Target name: 2-C-methyl-D-erythritol 2,4-cyclodiphosphate synthase, possibly a single domain of it.

Target sequence: MTNTRIGLGSDSHRFDAQRPLILGGVPIANADGLAGHSDADVLTHAIIDALLGAAALGDIGSHFPPDDPTWAGADSIDLLRRTVASLRERRYRVGNVDATVIAERPRLRPHVAAMRERLAQALEVPPDAVSVKASTAEGMGALGRGEGIHAQAIALIERLD

Starting binder sequence, an 88-residue minibinder and the first running best: DEDEEEFRRAVRFLRYFANNNKPKLAEDYVLEYYREWREENGLEDPEEAKEEFLRRLREKGREYFPDDERGEGKEAFRAAIRAVAARA

Predicted structure:
């Protein structure tokens, strides 16, 4: 009997020094932000993608199109909350999330606890159900040249019944 | 000089949060910036550090919000100042 499902999500955004950096709902000072139509929270976007994938509901762009004015100004934590509500309507709940952020800059380790707390609140799980890890691309490729930030996430959801 | 550019960016980002109706994020941002700035500058007296940070932030705020400008950005900037004064 399999009442669990898994999903994988990913997202990338290039740096934009004219914007603040927000990851996992946490603003990070003294750092370049990311380009995009929303707050460009690449970590939260990857988690949304993973949740939608686990439920076979498509991707973030299908649910929150960048050209739709309904979502203009919405922060990515609000989009995550809406995604969790949509899963609950389909009788799923979030089990756990594991995410990795790949960035050459800034240092992310000091912010991981705050990211886990903000994400856990939106996911409606305890903080120990959310893992956030950071690494570099070791200087390789576009990420290694410091062109942007990439995030990957895996999510497990459970059928309520 | 390096601090001057960082304070200018901080004021720009406070205006960004205000223009997007995100006052909570503005407060979170400025408190995080204060914490990092104080740590990087090795300032041990919290009252002196807070006073110097606010002096620097207000100075750059005047560059970004001239007297003839009005709007939500200036109000959000003042709210950020109050958050540092009260909570830092």
């Amino acid at each position: 009997m399999t009442n669990t499902r898994i999903g994988l999500g990913s997202d990338s955004h290039r740096f934009d020094a004219q914007r603040p950096l927000i990851l996992g709902g946490v603003p990070i000072a003294n750092a370049d932000g990311l380009a995009g139509h929303s707050d460009a929270d690449v970590l939260t976007h990857a988690i949304i993608d993973a949740l939608l994938g686990a439920a076979a509901l498509g991707d973030i762009g299908s649910h929150f199109p960048p050209d739709d004015p309904t979502w203009a100004g919405a922060d990515s934590i609000d989009l995550l909350r809406r995604t969790v509500a949509s899963l609950r309507e389909r009788r799923y709940r979030v089990g756990n999330v594991d995410a990795t952020v790949i960035a050459e800059r800034p240092r992310l380790r000091p912010h991981v606890a705050a990211m886990r707390e903000r994400l856990a609140q939106a996911l409606e799980v305890p903080p120990d159900a959310v893992s956030v890890k950071a690494s570099t691309a070791e200087g390789m490729g576009a990420l290694g040249r410091g062109e942007g930030i990439h995030a990957q996430a895996i999510a497990l959801i459970e059928r309520l019944d | 000089d390096e601090d001057e550019e960082e304070f200018r960016r901080a004021v720009r980002f406070l205006r960004y949060f205000a223009n997007n109706n995100k006052p909570k994020l503005a407060e979170d941002y400025v408190l995080e910036y204060y914490r990092e700035w104080r740590e990087e500058n090795g300032l041990e007296d919290p009252e002196e550090a807070k006073e110097e940070f606010l002096r620097r932030l207000r100075e750059k705020g005047r560059e970004y919000f001239p007297d003839d400008e009005r709007g939500e950005g200036k109000e959000a900037f003042r709210a950020a100042i109050r958050a540092v004064a009260a909570r830092a």

Every structure and every binding effect described here is a computed prediction; none of these binders has been made or tested in a laboratory.

## Design 1: F13N

What happens when the aromatic F13, in the binder's helix 1, becomes a polar asparagine?

Result: The modelled interface improves, and F13N is carried forward. F13 packs against the target's R19 and P20, while N13 keeps only P20. Elsewhere, binder E6 now packs on target N30, and binder R12 on target Q18. A likely reason is that a small polar side chain suits this polar stretch of the target better than a bulky aromatic ring.

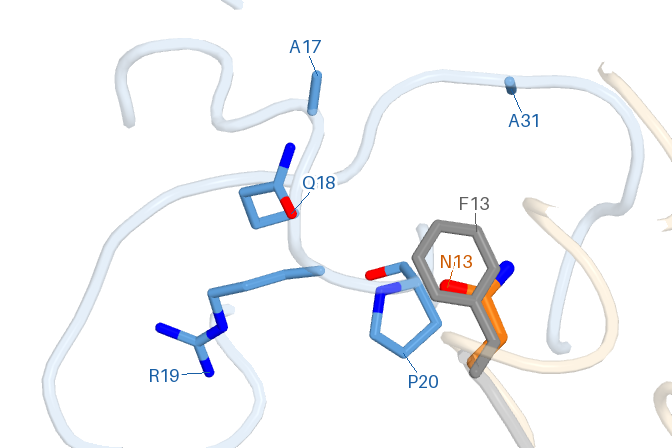
Close-up of F13N, with the old side chain in gray, the new one in orange and target residues A17, Q18, R19, P20 and A31 in blue. Only one of the repeated predictions is pictured each time, with dashes for its possible hydrogen bonds; only those that persist from model to model count as bonds in the text.

## Design 2: K22I and E36Y

Can the binder exchange two charged residues, K22 in a loop and E36 in helix 2, for isoleucine and tyrosine?

Result: This design is far less likely to bind, by the model, and the running best stays as it was. Before the change, K22 hydrogen-bonds to the backbone of target G73 and packs on target D75, while E36 hydrogen-bonds to target N30. Afterwards the model can't place the binder with confidence, so no new contacts can be read. Isoleucine has no charge to offer D75, which may contribute, but the two mutations are not separated.

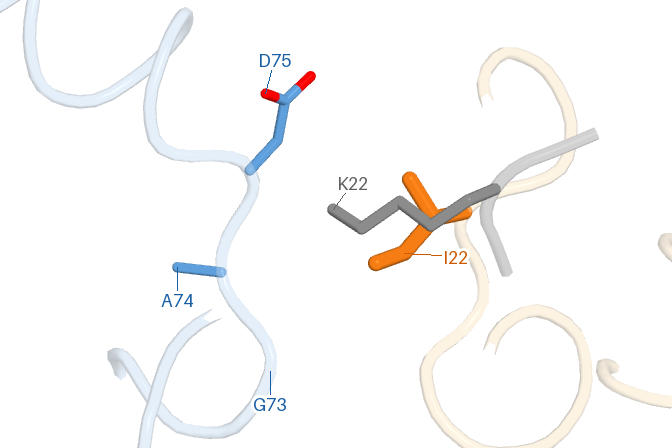
Close-up of K22I, with target residues G73, A74 and D75.

## Design 3: Y33A and E36A

What if two larger helix 2 side chains, Y33 and E36, are both cut back to alanine?

Result: The pair is predicted to be beneficial, and both mutations join the running best. Y33 packs on target A29 and N30, but A33 has only a marginal contact with A29. E36 gives up its hydrogen bond to N30, and A36 makes no lasting contact. Binder R9 now packs on N30. The contacts alone don't explain a gain that comes with so much lost; perhaps the smaller side chains relieve crowding. Which mutation matters more is unknown.

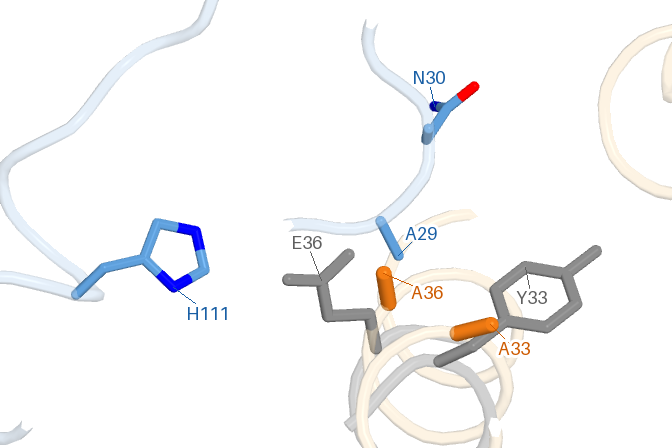
Close-up of Y33A and E36A, with target residues A29, N30 and H111.

## Design 4: R12T and N13F

Does helix 1 tolerate threonine in place of R12, together with a return to phenylalanine at position 13?

Result: The complex is predicted to bind more weakly, so neither mutation is kept. R12 hydrogen-bonds to the backbone of target A17 and packs on target Q18; T12 holds on to neither. F13 regains its packing on target R19 beside P20, and binder R9 gains a hydrogen bond to the backbone of N30. These gains don't make up the difference. Threonine is probably too short to replace arginine's reach, though the return of F13 may also cost something.

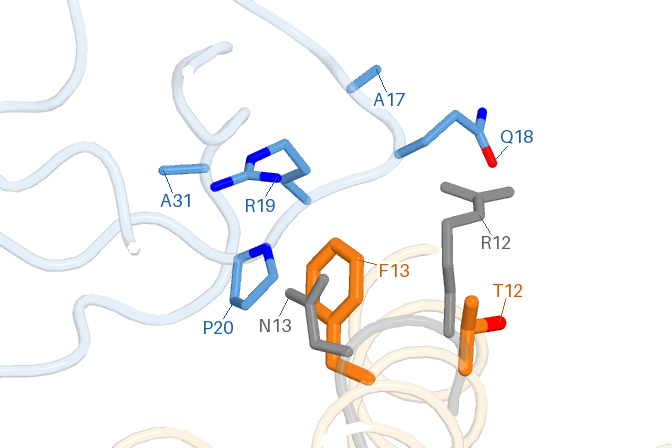
Close-up of N13F and R12T, with target residues A17, Q18, R19, P20 and A31.

## Design 5: E6H and E40N

What do two acidic residues contribute, if E6 in helix 1 becomes histidine and E40 in helix 2 becomes asparagine?

Result: The pair is predicted to be roughly neutral, and the running best is unchanged. E6 packs on target N30; H6 does the same and adds a hydrogen bond to it. E40 loses its own hydrogen bond to N30, and N40 has no steady contact with the target. One polar contact may simply stand in for another here.

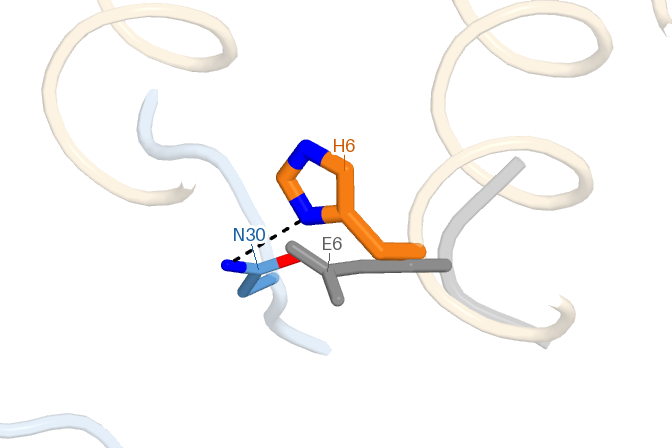
Close-up of E6H, with target residue N30.

## Design 6: R9F

Can a phenylalanine do the work of R9 in helix 1?

Result: This single mutation is predicted to destabilize the complex severely, and it is dropped. R9 hydrogen-bonds to target N30, packs on N30 and A31, and forms a salt bridge with target D32. F9 retains only the packing on N30, and binder Y16 also loses its hydrogen bond to target R19. The natural inference is that an uncharged ring leaves the negative charge of D32 unanswered.

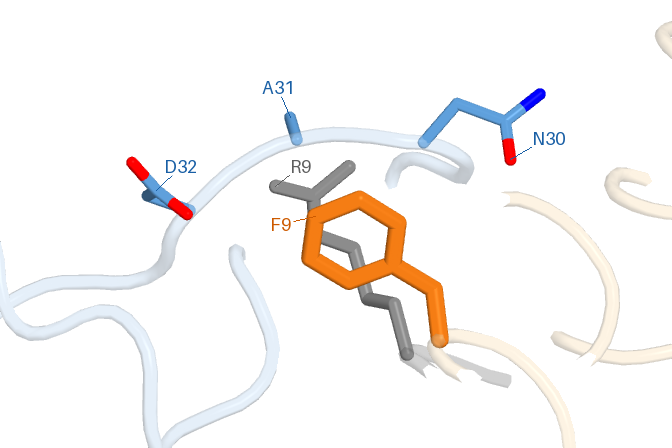
Close-up of R9F, with target residues N30, A31 and D32.

## Design 7: R12Y

If threonine is small for position 12, how does the much larger tyrosine fare there on its own?

Result: The modelled interface deteriorates, and R12 stays. Y12 still packs on target Q18, but the hydrogen bond from R12 to the backbone of target A17 is gone. Packing by itself seems not to replace that polar contact.

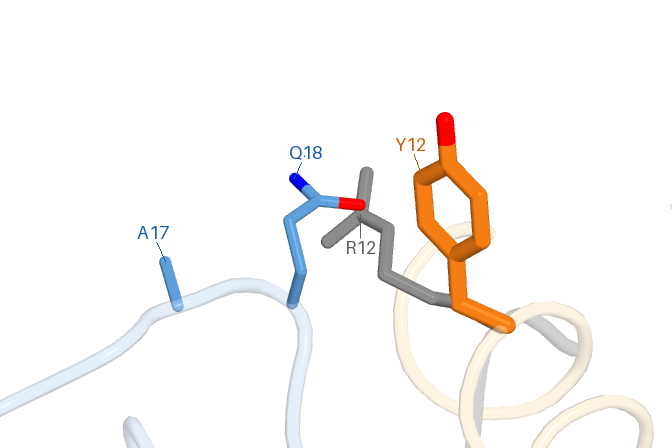
Close-up of R12Y, with target residues A17 and Q18.

## Design 8: D28E

Does it matter whether the acid at position 28 in helix 2 is aspartate or the slightly longer glutamate?

Result: It does, by the model: the design is predicted to bind more tightly, and D28E is carried forward. Both side chains pack on target P27 and form a salt bridge with target R118, so the contacts at this position don't account for the gain. Binder K22 does acquire a salt bridge with target D75. Glutamate's extra length may let it meet R118 with less strain.

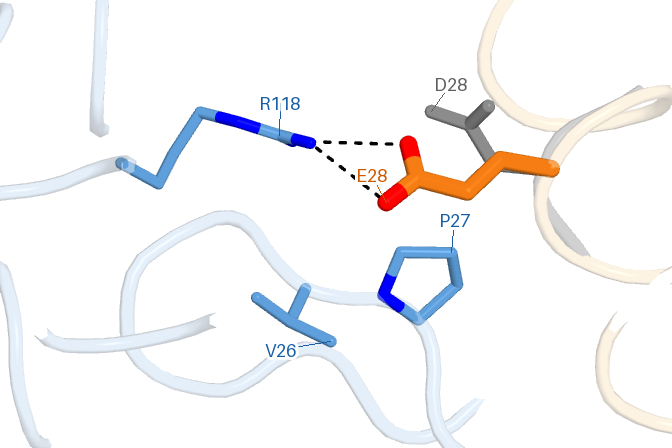
Close-up of D28E, with target residues V26, P27 and R118.

## Design 9: R56K and R70S

What do R56 in helix 3 and R70 in a loop add, if they become lysine and serine?

Result: Very little, it seems; the pair is predicted to be neutral and is not adopted. None of these side chains, old or new, has a steady contact with the target. Binder E6 loses its hydrogen bond to target N30, with no clear effect on the outcome. Distance from the target is the simplest explanation.

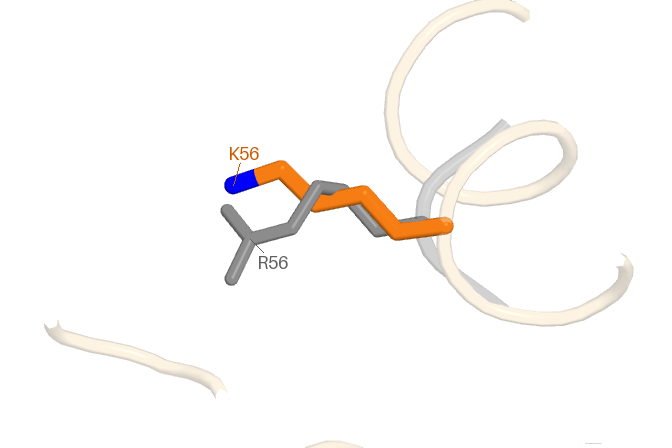
Close-up of R56K, with no target residue near enough to be drawn.

## Design 10: L25V and E28Y

How does helix 2 respond when L25 is trimmed to valine and E28 becomes tyrosine?

Result: The complex is far less likely to form, by the model, and both mutations are rejected. L25 packs on target P27, as does E28, which also has its salt bridge with target R118. The new design has no reliable placement on the target, so its contacts can't be compared. Tyrosine can't supply the negative charge that faces R118, a plausible part of the problem, but the pair leaves the shares unresolved.

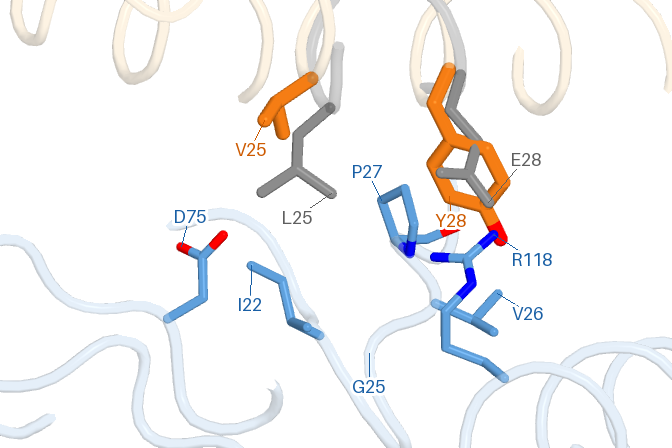
Close-up of E28Y and L25V, the variant laid onto the earlier design's pose, with target residues I22, G25, V26, P27, D75 and R118.

## Design 11: N13W and K22Y

Could two large aromatic residues, W13 in helix 1 and Y22 in the loop, widen the binder's grip?

Result: The predicted binding is much weaker, and the running best stands. W13 does touch more of the target, packing on Q18, R19 and P20 where N13 meets only P20. Y22 gives up the salt bridge with D75 and the hydrogen bond to the backbone of G73. It hydrogen-bonds to the backbone of target D39 instead and packs on D39, G73 and D75. The whole binder shifts, and E6 and R9 lose contacts with N30. Losing lysine's positive charge beside D75 probably hurts, but W13 may share the blame.

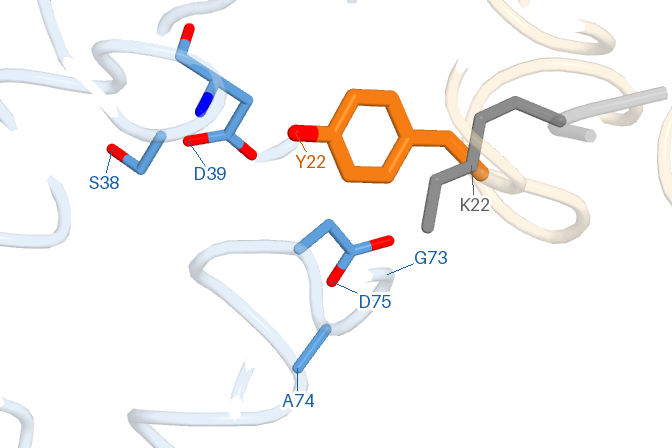
Close-up of K22Y, with target residues S38, D39, G73, A74 and D75.

## Design 12: K22F and E28I

What if both charged residues, K22 in the loop and E28 in helix 2, turn hydrophobic?

Result: The modelled interface deteriorates drastically, and neither mutation is retained. At stake are K22's salt bridge with target D75 and E28's with target R118, along with K22's hydrogen bond to the backbone of G73. The model finds no dependable pose for the new design. Two target charges probably lose their partners at once, though the damage can't be divided between the mutations.

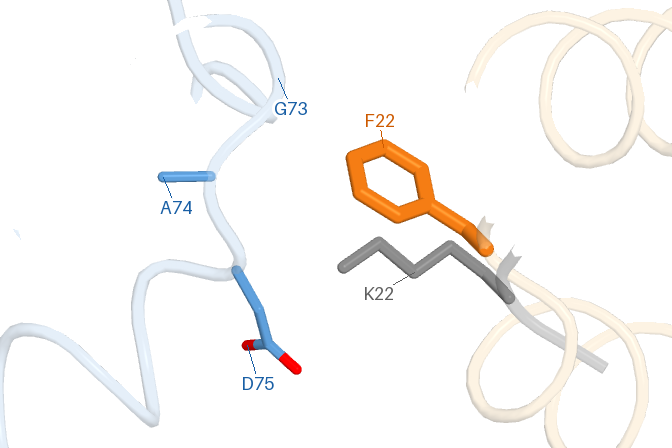
Close-up of K22F, with target residues G73, A74 and D75.

## Design 13: Y29M

Is flexible methionine a fair substitute for the aromatic Y29 in helix 2?

Result: Not according to the model, which predicts weaker binding; Y29 remains. M29 keeps the packing on target P27, I28 and A29 and even adds P20. However, binder E6, R9 and E40 all lose hydrogen bonds to target N30. The flat ring of tyrosine may simply suit the proline better than methionine's flexible chain.

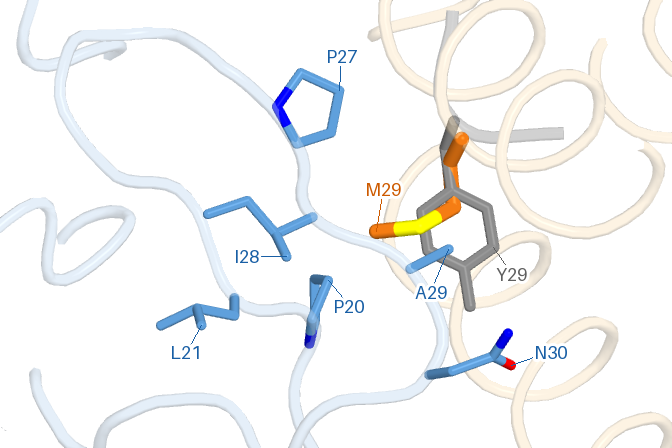
Close-up of Y29M, with target residues P20, L21, P27, I28, A29 and N30.

## Design 14: E6N and K60A

What follows when E6 in helix 1 becomes asparagine and K60 in helix 3 becomes alanine?

Result: The pair is predicted to stabilize the complex, and both mutations join the running best. N6 still packs on target N30 but lacks E6's hydrogen bond, and binder R9 and E40 lose theirs to N30 as well. Position 60 has no steady target contact before or after. The contacts therefore don't explain the improvement, and it can't be assigned to either mutation.

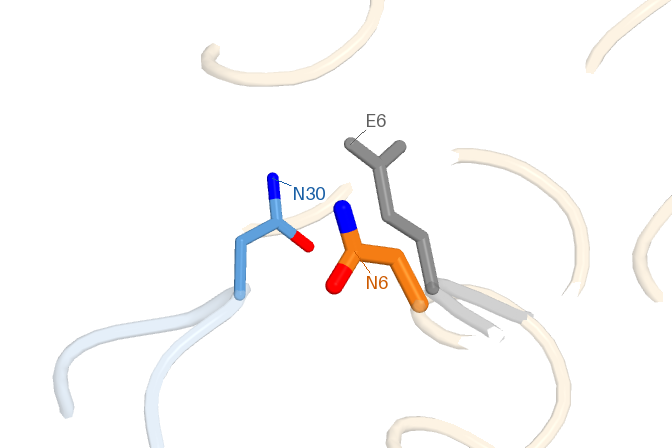
Close-up of E6N, with target residue N30.

## Design 15: E32N and R56K

Does E32 in helix 2 need its charge, when it becomes asparagine alongside R56K in helix 3?

Result: Apparently not; the design scarcely differs from the running best in predicted binding, and it is set aside. E32 packs on target H111, whereas N32 hydrogen-bonds to the backbone of target P27. Position 56 stays clear of the target. One modest contact seems to replace another.

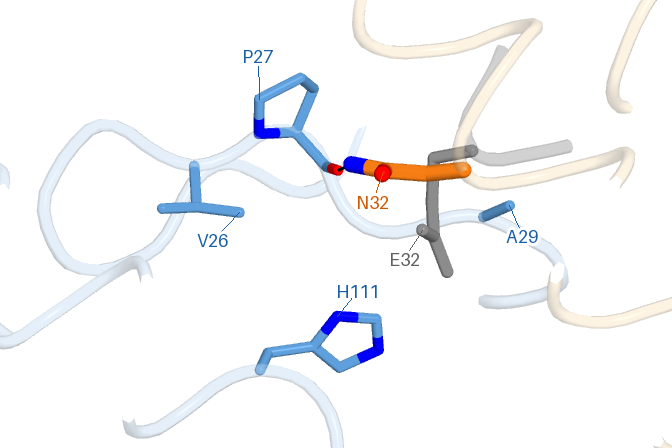
Close-up of E32N, with target residues V26, P27, A29 and H111.

## Design 16: D3E and E32N

Does E32N behave differently when its partner is D3E, a change of one acid for another in helix 1?

Result: The effect is again predicted to be neutral, and the running best holds. N32 makes the same exchange, leaving H111 for the backbone of P27. Neither D3 nor E3 has a steady contact with the target, and the negative charge there is preserved.

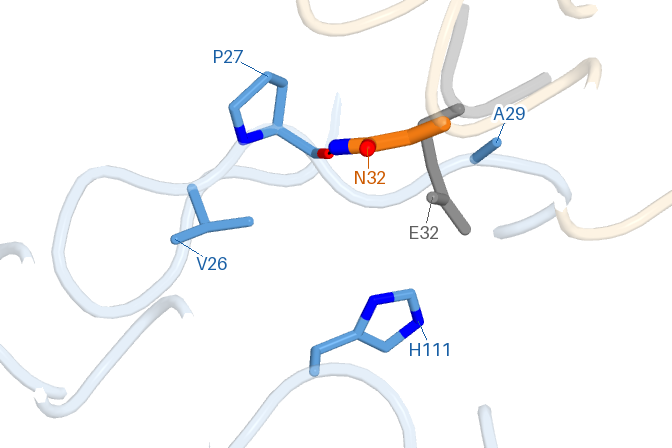
Close-up of E32N, with target residues V26, P27, A29 and H111.

## Design 17: R38K

Does swapping one positive residue for another at position 38 in helix 2 change anything?

Result: No real change is predicted, and R38 stays. Neither side chain has a steady contact with the target, and the charge is the same, so a flat outcome is unsurprising.

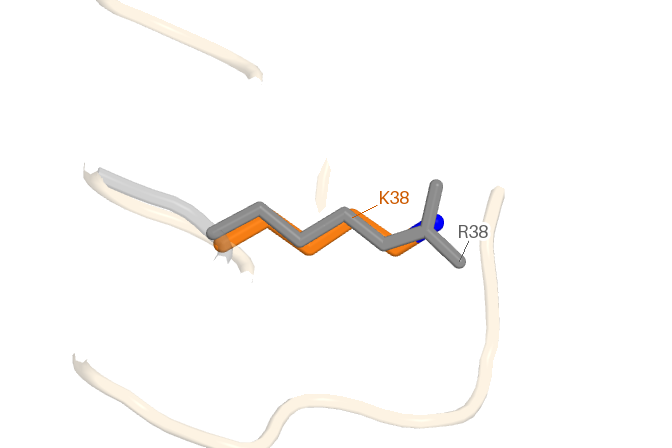
Close-up of R38K, with no target residue near enough to be drawn.

## Design 18: L25M and E51R

Can methionine take over from L25 in helix 2, while E51 in helix 3 reverses its charge to arginine?

Result: The model sees the pair as neutral, and it is not carried forward. M25 keeps L25's packing on target P27 and adds I22. Binder E32 gains packing on A29, but K22 loses its salt bridge with D75. Position 51 has no steady target contact in either form. Methionine is hydrophobic like leucine, which may be why it passes.

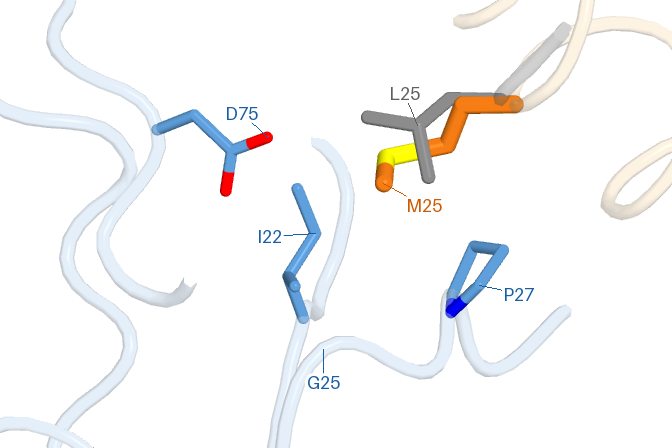
Close-up of L25M, with target residues I22, G25, P27 and D75.

## The final design

Which design stands at the end? It is the one reached with E6N and K60A, which also carries F13N, D28E, Y33A and E36A. It is predicted to bind far better than the starting design, with a confidently modelled interface.

Final binder sequence: DEDEENFRRAVRNLRYFANNNKPKLAEEYVLEAYRAWREENGLEDPEEAKEEFLRRLREAGREYFPDDERGEGKEAFRAAIRAVAARA

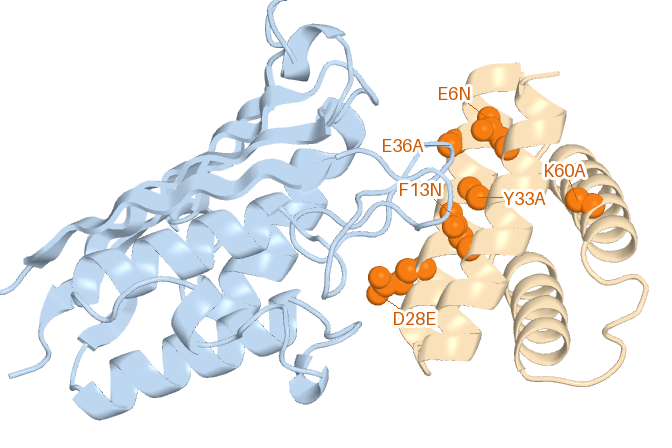
The whole final complex, with the target in pale blue, the binder in pale orange and the side chains that differ from the start as orange spheres.

## What does this target want from a binder?

The predictions favor charged side chains opposite the target's own charges. R9 answers D32, and its loss alone is severe. K22 answers D75 and E28 answers R118; hydrophobic or aromatic replacements at either position always appear in sharply weakened designs, though always with a second mutation. At 28, glutamate is preferred to aspartate.

R12 should stay long and able to hydrogen-bond, reaching the backbone of A17. Position 13 favors small, polar asparagine over phenylalanine; tryptophan fares badly there, but only alongside K22Y.

Around P27, position 25 wants a hydrophobic side chain, with leucine and methionine seemingly interchangeable, and position 29 favors tyrosine over methionine. Y16 and F17 pack on P20, but no replacement is tried at either.

Hydrogen bonds to N30 are a poor guide, since two improved designs lose some of them. Alanines at 33 and 36 are acceptable as a pair, and position 32 tolerates asparagine. Positions away from the target, such as 38 and 56, offer little to gain.

What to avoid is trading a charged contact for a greasy or aromatic one merely to touch more of the surface.